The target is a plasmid stabilization system protein from Pseudomonadota: MTRVRILEQAAEEAIEAAAWYECERPGLGAEFAQAIEAALDLLEEEIVPLTNLPGQAGREGAKRLVLSRFPYDIIVRQQPEELIVIAVAHHSRRPGYWRKRLRT

The starting binder is a nanobody, numbered sequentially along the chain: QVQLQESGGGLVQAGGSLRLSCAASGSISSINRMGWYRQAPGKEREFVAAIYKSGSIDYRDSVKGRFTISRDNAKNTVYLQMNSLKPEDTAVYYCAAVTFKDLSVYWYWGQGTQVTVSS

Predicted starting complex, target first:
């Protein structure tokens, strides 16, 4: 087991996405939230291989988990004792918009 | 658990104003987002406005400039000031709170309050 923590900005992104899906269809926001929870559980259990990101972000410890069923990535920063979720990023967002969160 | 108590709905003429309130109680420290949704008869529920723990605010485009969401942290209460009301604003307005605790997202809903805009 590894500790998984989430930045407030990433939590807000997850909540905003769930809210958007709930407006599209009643219950879909809950399905999105369940997908996020399942993905974070897998990170905690160290079951899934994380993909290193290319370039400077990868050198700064950024890794990615692709969310199933939904067009989102979970971006994490690897720390010695924990993983920090720094973004819940829709695929249409500008790549790397979260890079400053790697240094905070 | 989070409990939500709504108030402030009613009947108002077009061009008028109403202020909705939503008081939260229970496990309120875990609330990340509070806001308002509405549902008119025969229509799907739609987003109106929300305020995040960070202070960020979102509005549905059709209410921008007419509705204002605000928060009183001491009272754990969120307000929706609705100005320049139009007949198309007629709906049941629901308060919603979203928590993110222990890596889980939960939704809590109020009972709804009727807003009717005549003429």
């Amino acid at each position: 087991m590894t500790r998984v923590r989430i930045l407030e900005q990433a939590a807000e992104e997850a909540i905003e996405a769930a809210a958007w899906y709930e407006c599209e269809r009643p219950g879909l926001g809950a399905e999105f939230a369940q997908a996020i929870e399942a993905a974070l559980d897998l990170l905690e259990e160290e079951i899934v291989p994380l993909t290193n990101l290319p370039g400077q972000a990868g050198r700064e410890g950024a890794k990615r988990l692709v969310l199933s069923r939904f067009p989102y990535d979970i971006i994490v920063r690897q720390q010695p004792e924990e993983l920090i979720v720094i973004a819940v990023a829709h695929h249409s967002r500008r790549p790397g918009y979260w890079r400053k969160r790697l240094r905070t | 658990q989070v409990q939500l108590q709504e108030s402030g709905g009613g009947l108002v003429q077009a061009g008028g104003s109403l202020r909705l309130s939503c008081a939260a109680s229970g496990s309120i420290s875990s609330i990340n987002r509070m806001g308002w949704y509405r549902q008119a008869p025969g229509k799907e529920r739609e987003f109106v406005a929300a305020i995040y723990k960070s202070g960020s605010i979102d509005y549905r485009d059709s209410v921008k400039g007419r509705f204002t969401i605000s928060r009183d942290n001491a009272k754990n209460t969120v307000y929706l000031q609705m100005n320049s009301l139009k007949p198309e604003d007629t709906a049941v307005y629901y308060c919603a709170a979203v928590t993110f605790k222990d890596l889980s997202v939960y939704w809590y809903w109020g009972q709804g309050t009727q807003v009717t805009v005549s003429s």

All structures and binding effects described here are predicted by computation, and none has been measured.

## Round 1

The binder's CDR1 takes two edits, Asn32 to Asp and Arg33 to Tyr. The starting design has no reliable placement on the target, so the old residues' contacts are unknown. Is this variant predicted to bind more tightly? No, its predicted binding is weaker. It cannot be placed reliably either, so contacts offer no explanation, and the start remains the working design.

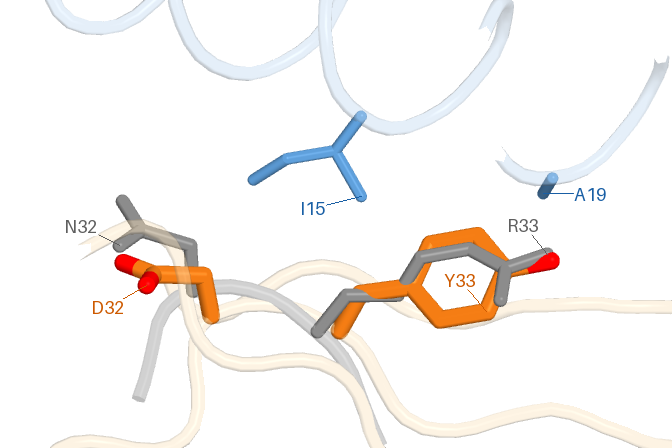
Binder edits Asn32 to Asp and Arg33 to Tyr, with old side chains in gray, new ones in orange, and target Ile15 and Ala19 in blue. Throughout, dashed lines are the polar contacts of just the one model drawn; the text counts only contacts that most of the models share.

## Round 2

The binder edits are Arg33 to Lys in CDR1 and Ser54 to Gly in CDR2, again with no known contacts beforehand. Is this variant expected to be a poorer binder? Yes, it is. Its position on the target stays uncertain, leaving the cause open, and both edits are dropped.

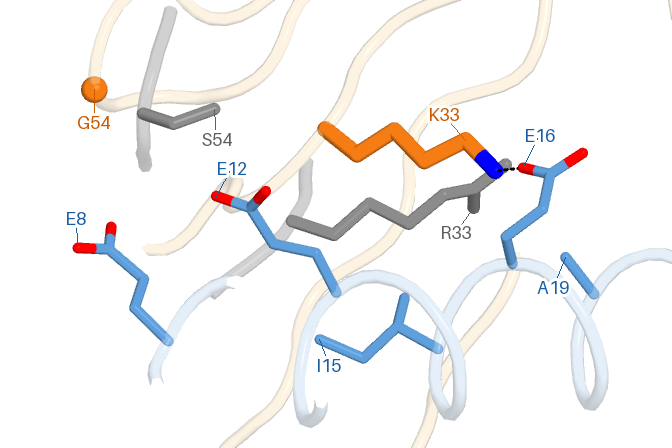
Arg33 to Lys and Ser54 to Gly, with target Glu8, Glu12, Ile15, Glu16 and Ala19.

## Round 3

Still without known contacts, the binder takes Ser54 to Arg in CDR2 and Val105 to Met in CDR3. What does this pair do to predicted binding? It strengthens it greatly, and both edits enter the working design.

The binder now has a defined position. Its Arg54 lies against target Glu8, Gln9 and Glu12, making a backbone hydrogen bond with Glu12, while its Met105 nestles among target Ala14, Ile15, Ala18 and Ala33. A positive charge plausibly suits the glutamates, and a long, flexible nonpolar chain the alanine-rich helical surface, but this round cannot divide the credit.

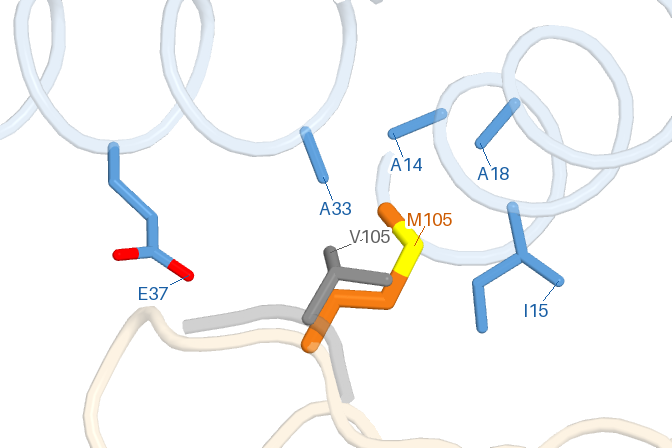
Val105 to Met, with target Ala14, Ile15, Ala18, Ala33 and Glu37.

## Round 4

The binder's Val98, in CDR3, touches target Ile15. Does Val98 to Leu tighten modelled binding? Yes, and the edit is kept.

Leu98 still meets target Ile15, and its extra carbon may fill the space better. Elsewhere, binder Arg33, Tyr37 and Glu44 gain contacts with target Ala19, Glu22 and Pro26, respectively. Binder Tyr52 leaves target Glu12, and binder Lys53 loses its contact and salt bridge with target Glu8, so a small shift in seating may also contribute.

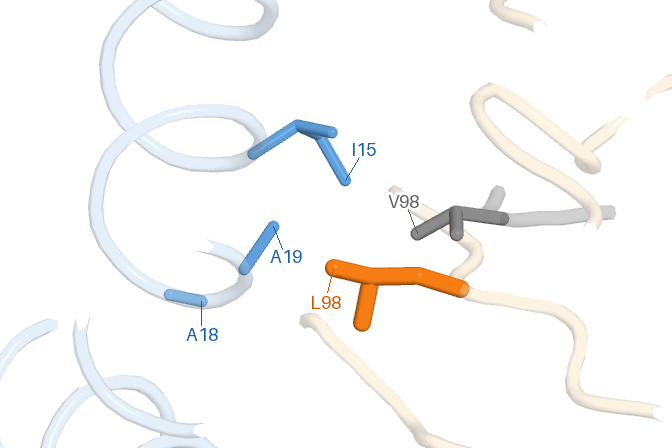
Val98 to Leu, with target Ile15, Ala18 and Ala19.

## Round 5

Next come binder edits Asp58 to Glu in CDR2 and Phe100 to Leu in CDR3. Asp58 has no consistent partner, whereas Phe100 rests on target Ile6, Ala11, Ala14 and Ile15. Is the variant a poorer binder in the prediction? Yes, so it is set aside.

Glu58 also finds no regular partner, and Leu100 reaches only target Ala11. Losing the ring's broad nonpolar coverage is the likelier cause, though the edits are not tested separately.

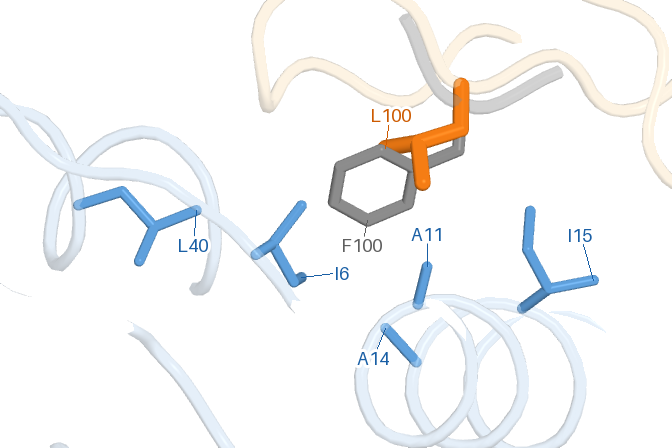
Phe100 to Leu, with target Ile6, Ala11, Ala14, Ile15 and Leu40.

## Round 6

In the binder's CDR3, Thr99 only grazes target Ile15, while Phe100 covers the nonpolar patch just described. What do Thr99 to Lys and Phe100 to Met do to computed binding? They weaken it sharply, and neither is kept.

Lys99 remains marginal. Met100 holds target Ile6, Ala11 and Ile15 but misses Ala14, and binder Trp107 loses target Ala30. A flexible chain may be a poor substitute for a flat ring, although the new charge could also carry a cost.

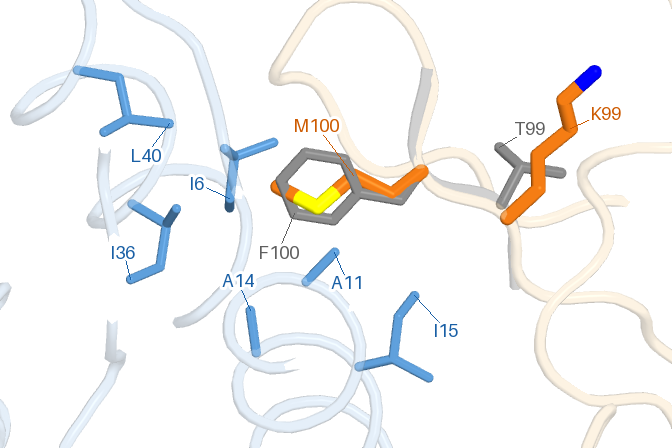
Thr99 to Lys and Phe100 to Met, with target residues including Ile6, Ala11, Ala14 and Ile15.

## Round 7

Binder edits Phe100 to Val and Met105 to Phe move the aromatic ring along CDR3. Beforehand, Phe100 occupies its usual patch and Met105 contacts target Ala14, Ile15, Ala18, Phe32, Ala33 and Ile36. Is tighter binding expected? No, predicted binding is far weaker, and the working design stands.

The variant has no dependable placement. Valine may underfill one site while phenylalanine crowds the other, but there are no contacts to confirm either idea.

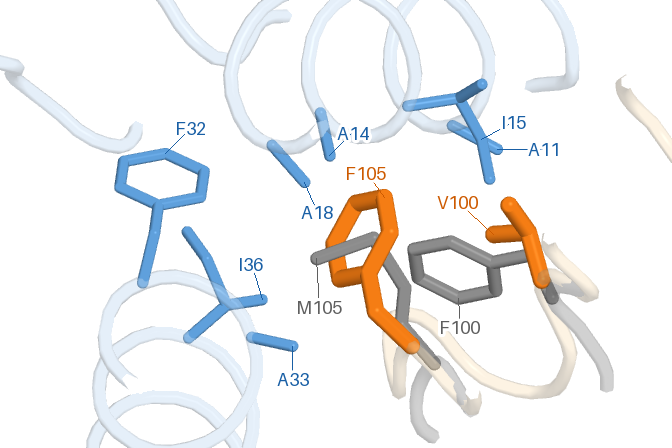
Phe100 to Val and Met105 to Phe, overlaid on the earlier design's pose, with target residues including Ala14, Ile15, Phe32 and Ile36.

## Round 8

The binder's Met105 spans two target helices, one bearing Ala14, Ile15 and Ala18, the other Phe32, Ala33 and Ile36. Does Met105 to Val, restoring the starting residue, make a poorer predicted binder? Yes, so methionine stays.

Val105 touches only target Ile15 and Ala33. Binder Leu98 gains target Ala19, while binder Arg45 stops resting on target Pro26. Valine is probably too short to fill the space between the helices, which suggests that methionine contributes to the gain in round 3.

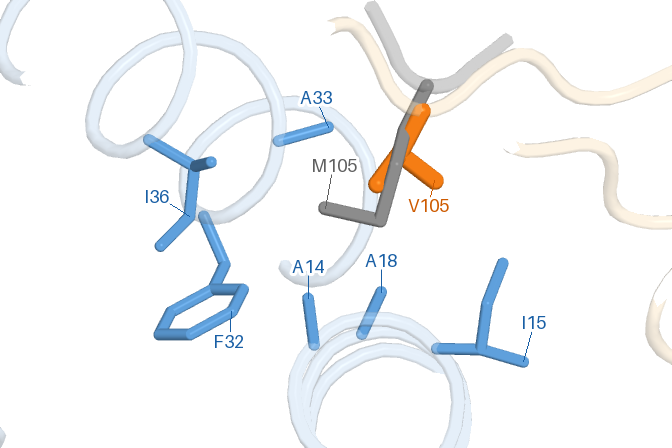
Met105 to Val, with target Ala14, Ile15, Ala18, Phe32, Ala33 and Ile36.

## Round 9

Leu103, in the binder's CDR3, lies against target Val4, Ile6 and Leu40, where a strand meets a helix. What does Leu103 to Ile do to binding? Nothing notable: predicted binding holds steady, and leucine is retained.

Ile103 keeps target Val4 and Leu40 and trades Ile6 for the target's Asp41 and Glu44. This spot seems to accept different nonpolar shapes.

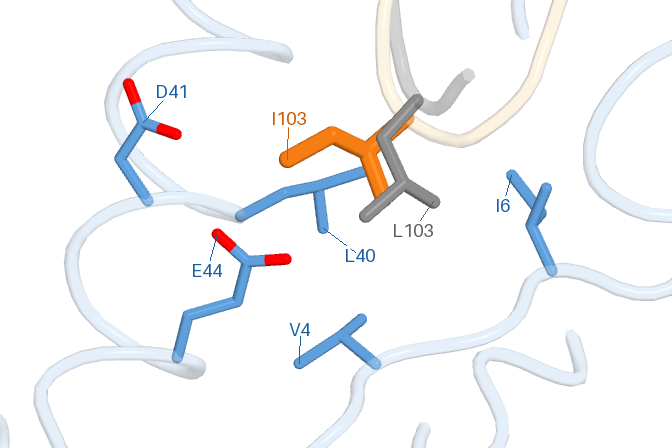
Leu103 to Ile, with target Val4, Ile6, Leu40, Asp41 and Glu44.

## Round 10

The single binder edit Phe100 to Thr replaces the ring that covers target Ile6, Ala11, Ala14 and Ile15. Does the variant bind more tightly in the model? No, modelled binding is much weaker, and the edit is discarded.

The binder can no longer be positioned with confidence. A small polar side chain presumably cannot cover this hydrophobic patch, and here the loss traces to position 100 alone.

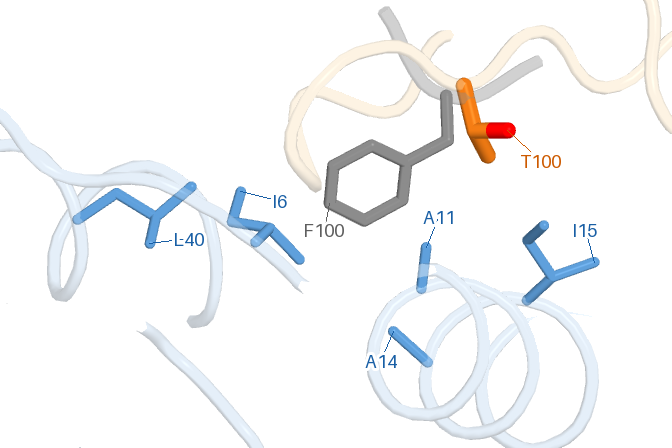
Phe100 to Thr, with target Ile6, Ala11, Ala14, Ile15 and Leu40.

## Round 11

The binder's Thr99 just brushes target Ile15, and Thr99 to Val exchanges its hydroxyl for a methyl group. Is the result a poorer binder? No, it is predicted to be equivalent, and threonine stays.

Val99 makes the same glancing contact. With a similar shape and so little of the side chain engaged, the change in polarity probably matters little.

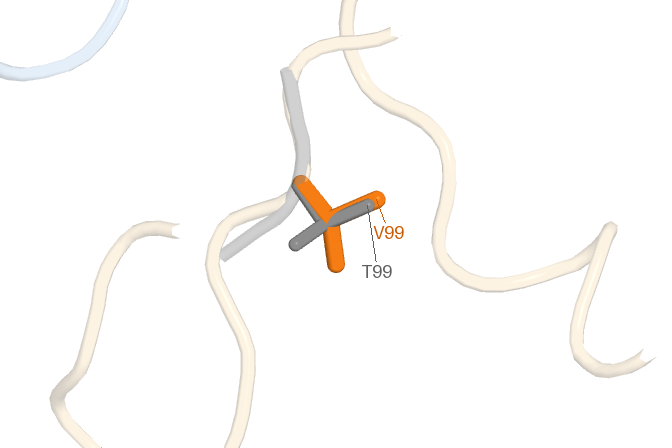
Thr99 to Val in the binder, with no target residue near enough to draw.

## Round 12

Leu103 to Phe enlarges the binder residue beside target Val4, Ile6 and Leu40. How does computed binding respond? It stays about level, so the working design is unchanged.

Phe103 touches target Val4, Glu37 and Leu40. Binder Tyr52 gains target Glu12, and binder Arg54 gains target Gln9 and a backbone hydrogen bond with Glu12. Meanwhile, the binder's framework loses packing against target Glu22 and Pro26. These changes may offset one another.

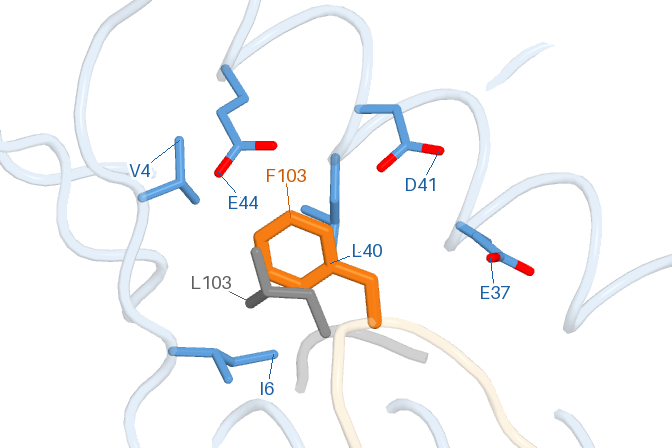
Leu103 to Phe, with target residues including Val4, Ile6, Glu37 and Leu40.

## Round 13

Tyr52, in the binder's CDR2, leans on target Ile15 and Glu16. Is Tyr52 to Lys predicted to give tighter binding? No, it comes out weaker, and tyrosine is kept.

Lys52 forms a salt bridge with target Glu16 but leaves Ile15. Binder Arg33 also pairs with that glutamate, while binder Asp58 brings a like charge close to it. Binder Arg54 and Phe100 lose packing against target Glu12 and Ala14, respectively. The new salt bridges apparently do not repay the lost packing and possible repulsion.

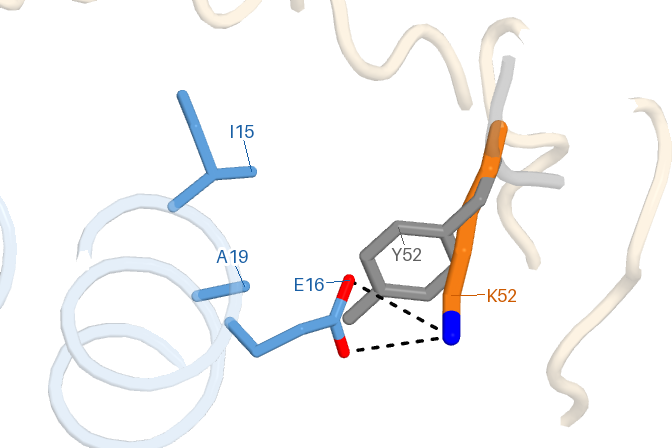
Tyr52 to Lys, with target Ile15, Glu16 and Ala19.

## Round 14

The binder's Arg33, in CDR1, now touches target Ile15 and Ala19. Does Arg33 to Tyr on its own make a poorer binder? No, it is predicted to make a better one, and it joins the working design.

Tyr33 contacts only target Ala19, but binder Trp107 gains a hydrogen bond to the backbone of target Gly29, and binder Trp109 reaches target Glu22. The benefit may therefore come from how neighbouring residues settle. The same edit appears in round 1, where either the accompanying Asp32 or the different working design could account for the loss.

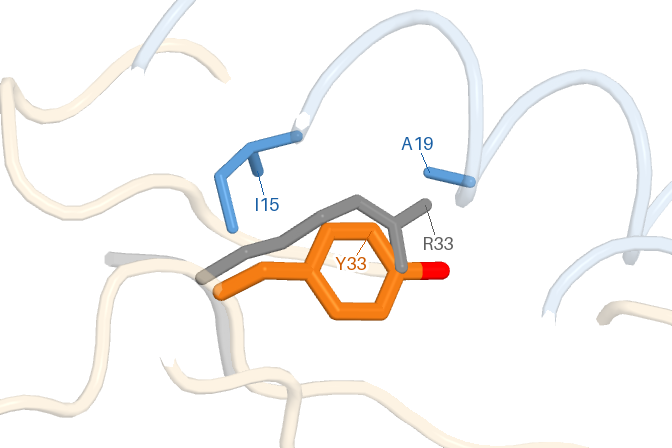
Arg33 to Tyr, with target Ile15 and Ala19.

## Round 15

The binder's Arg54 forms salt bridges with target Glu8 and Glu12 and lies against the latter. What does Arg54 to Lys do to expected binding? Very little, and arginine remains.

Lys54 keeps the charge but has no persistent target contact. The contacts do not explain the tie, though exposed salt bridges often add little because water competes for the charges.

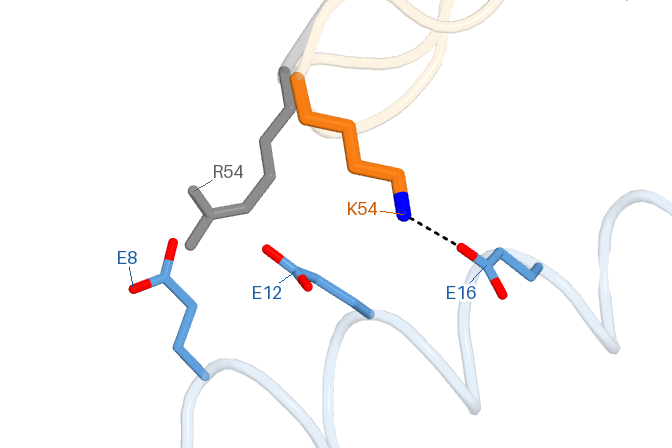
Arg54 to Lys, with target Glu8, Glu12 and Glu16.

## Round 16

The binder's CDR3 takes Met105 to Phe and Trp107 to Lys. Met105 currently touches target Ala14, Ile15, Ala33 and Ile36. Trp107 spreads over target Ala18, Ala19, Glu22, Gly29 and Ala30, with its hydrogen bond to Gly29. Does this variant bind more tightly? No, computed binding is far weaker, and both edits are dropped.

No trustworthy placement emerges. Losing tryptophan's broad face, crowding position 105, or both could be responsible.

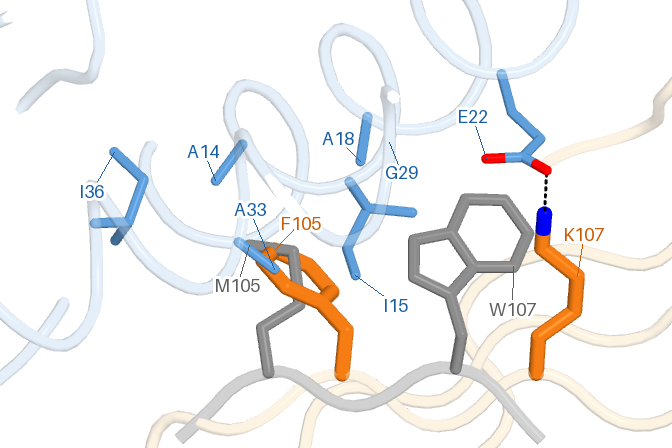
Met105 to Phe and Trp107 to Lys, with target residues including Ile15, Ala18, Glu22, Gly29 and Ala33.

## Round 17

Tyr52 to Arg replaces the binder ring lying on target Ile15 and Glu16. Is this variant modelled as a poorer binder? Yes, a much poorer one, so tyrosine stays.

Arg52 makes a salt bridge with target Glu16 but gives up Ile15, and binder Leu103 loses target Glu44. As with lysine, charge pairing seems to be worth less here than the ring's nonpolar contact.

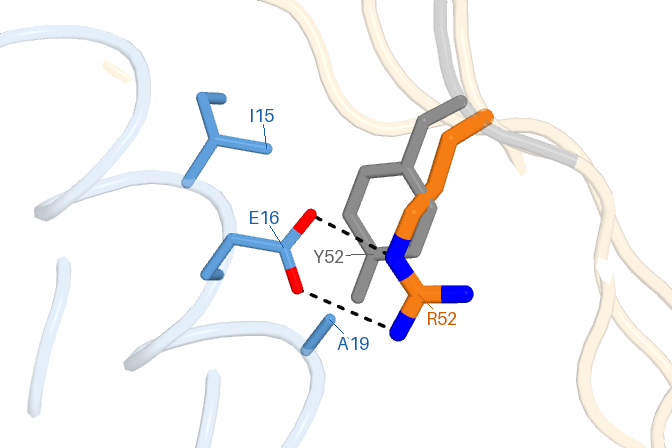
Tyr52 to Arg, with target Ile15, Glu16 and Ala19.

## Round 18

Asn32, in the binder's CDR1, sits against target Ile15. What effect does Asn32 to Pro have? Predicted binding holds steady, and the edit is not adopted.

Pro32 keeps that contact, and binder Lys53 gains a salt bridge with target Glu8. The loop seems to tolerate proline's restricted backbone without profiting from it.

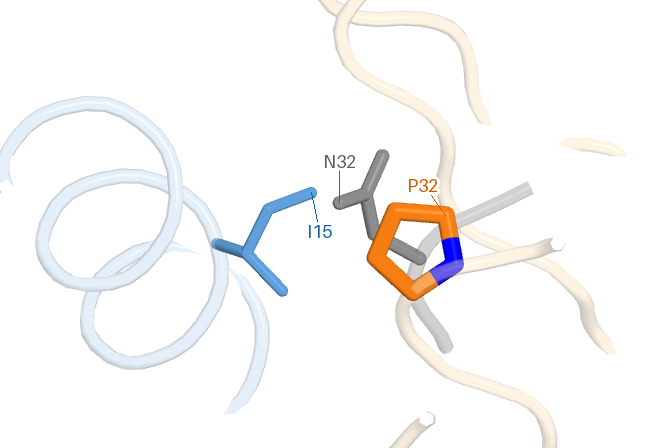
Asn32 to Pro, with target Ile15.

## Round 19

The binder edits are Asn32 to Phe, beside target Ile15, and Leu103 to Met, where leucine touches target Val4, Ile6, Leu40 and Glu44. Is binding predicted to tighten? No, it is essentially unchanged, and neither edit is carried forward.

Phe32 spreads across target Glu8, Ala11, Glu12 and Ile15, while Met103 meets target Val4, Arg5, Ile6 and Leu40. Binder Lys53 again pairs with target Glu8. Both positions appear permissive, although opposing effects could be cancelling.

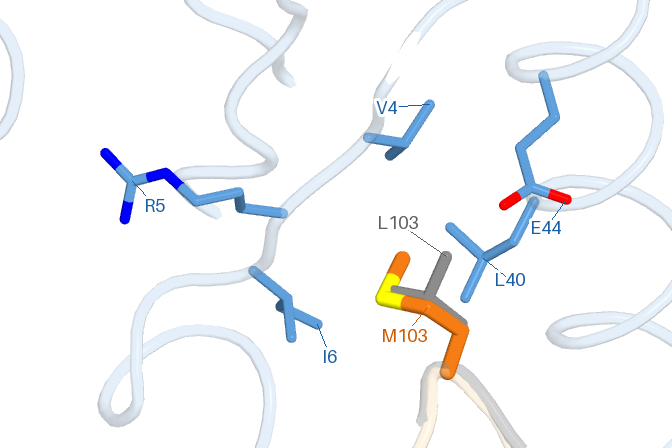
Leu103 to Met, with target Val4, Arg5, Ile6, Leu40 and Glu44.

## What the predictions favor

The best design overall is the one from round 14, carrying Arg33 to Tyr, Ser54 to Arg, Val98 to Leu and Val105 to Met. Its interface is modelled with confidence, and its predicted binding is far better than that of the start.

Its sequence is: QVQLQESGGGLVQAGGSLRLSCAASGSISSINYMGWYRQAPGKEREFVAAIYKRGSIDYRDSVKGRFTISRDNAKNTVYLQMNSLKPEDTAVYYCAALTFKDLSMYWYWGQGTQVTVSS

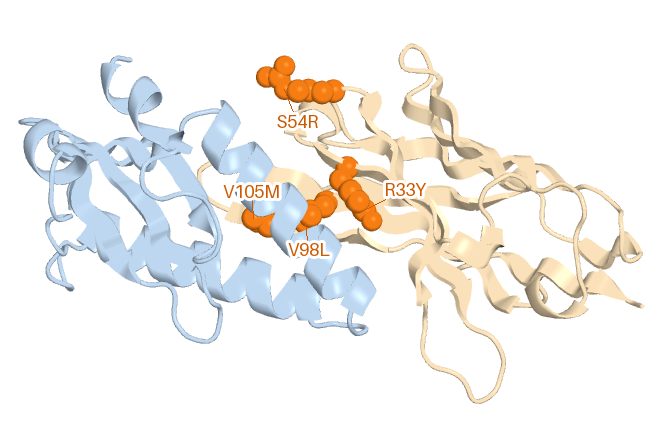
The whole final complex, with the target in pale blue, the binder in pale orange, and side chains that differ from the start as orange spheres.

The predictions favor a binder that covers the target's nonpolar helical surface around Ile15, chiefly with CDR3. That means an aromatic ring at binder position 100, a long, flexible methionine at 105 and leucine rather than valine at 98. Binder Trp107 adds a broad contact and a hydrogen bond, although no edit tests it alone. Tyrosines are favored at binder positions 33 and 52, and the framework extends the interface over target Glu22, Cys23 and Pro26.

Other binder positions allow more freedom. Position 103 accepts several sizeable nonpolar side chains, 32 accepts proline and apparently phenylalanine, 99 takes threonine or valine, and 54 takes arginine or lysine.

The predictions argue against shrinking the binder's Phe100 or Met105. Phenylalanine at 105 is also suspect, though it is tried only alongside other edits. Finally, despite the target's nearby glutamates, they disfavor trading the ring of binder Tyr52 for a salt bridge.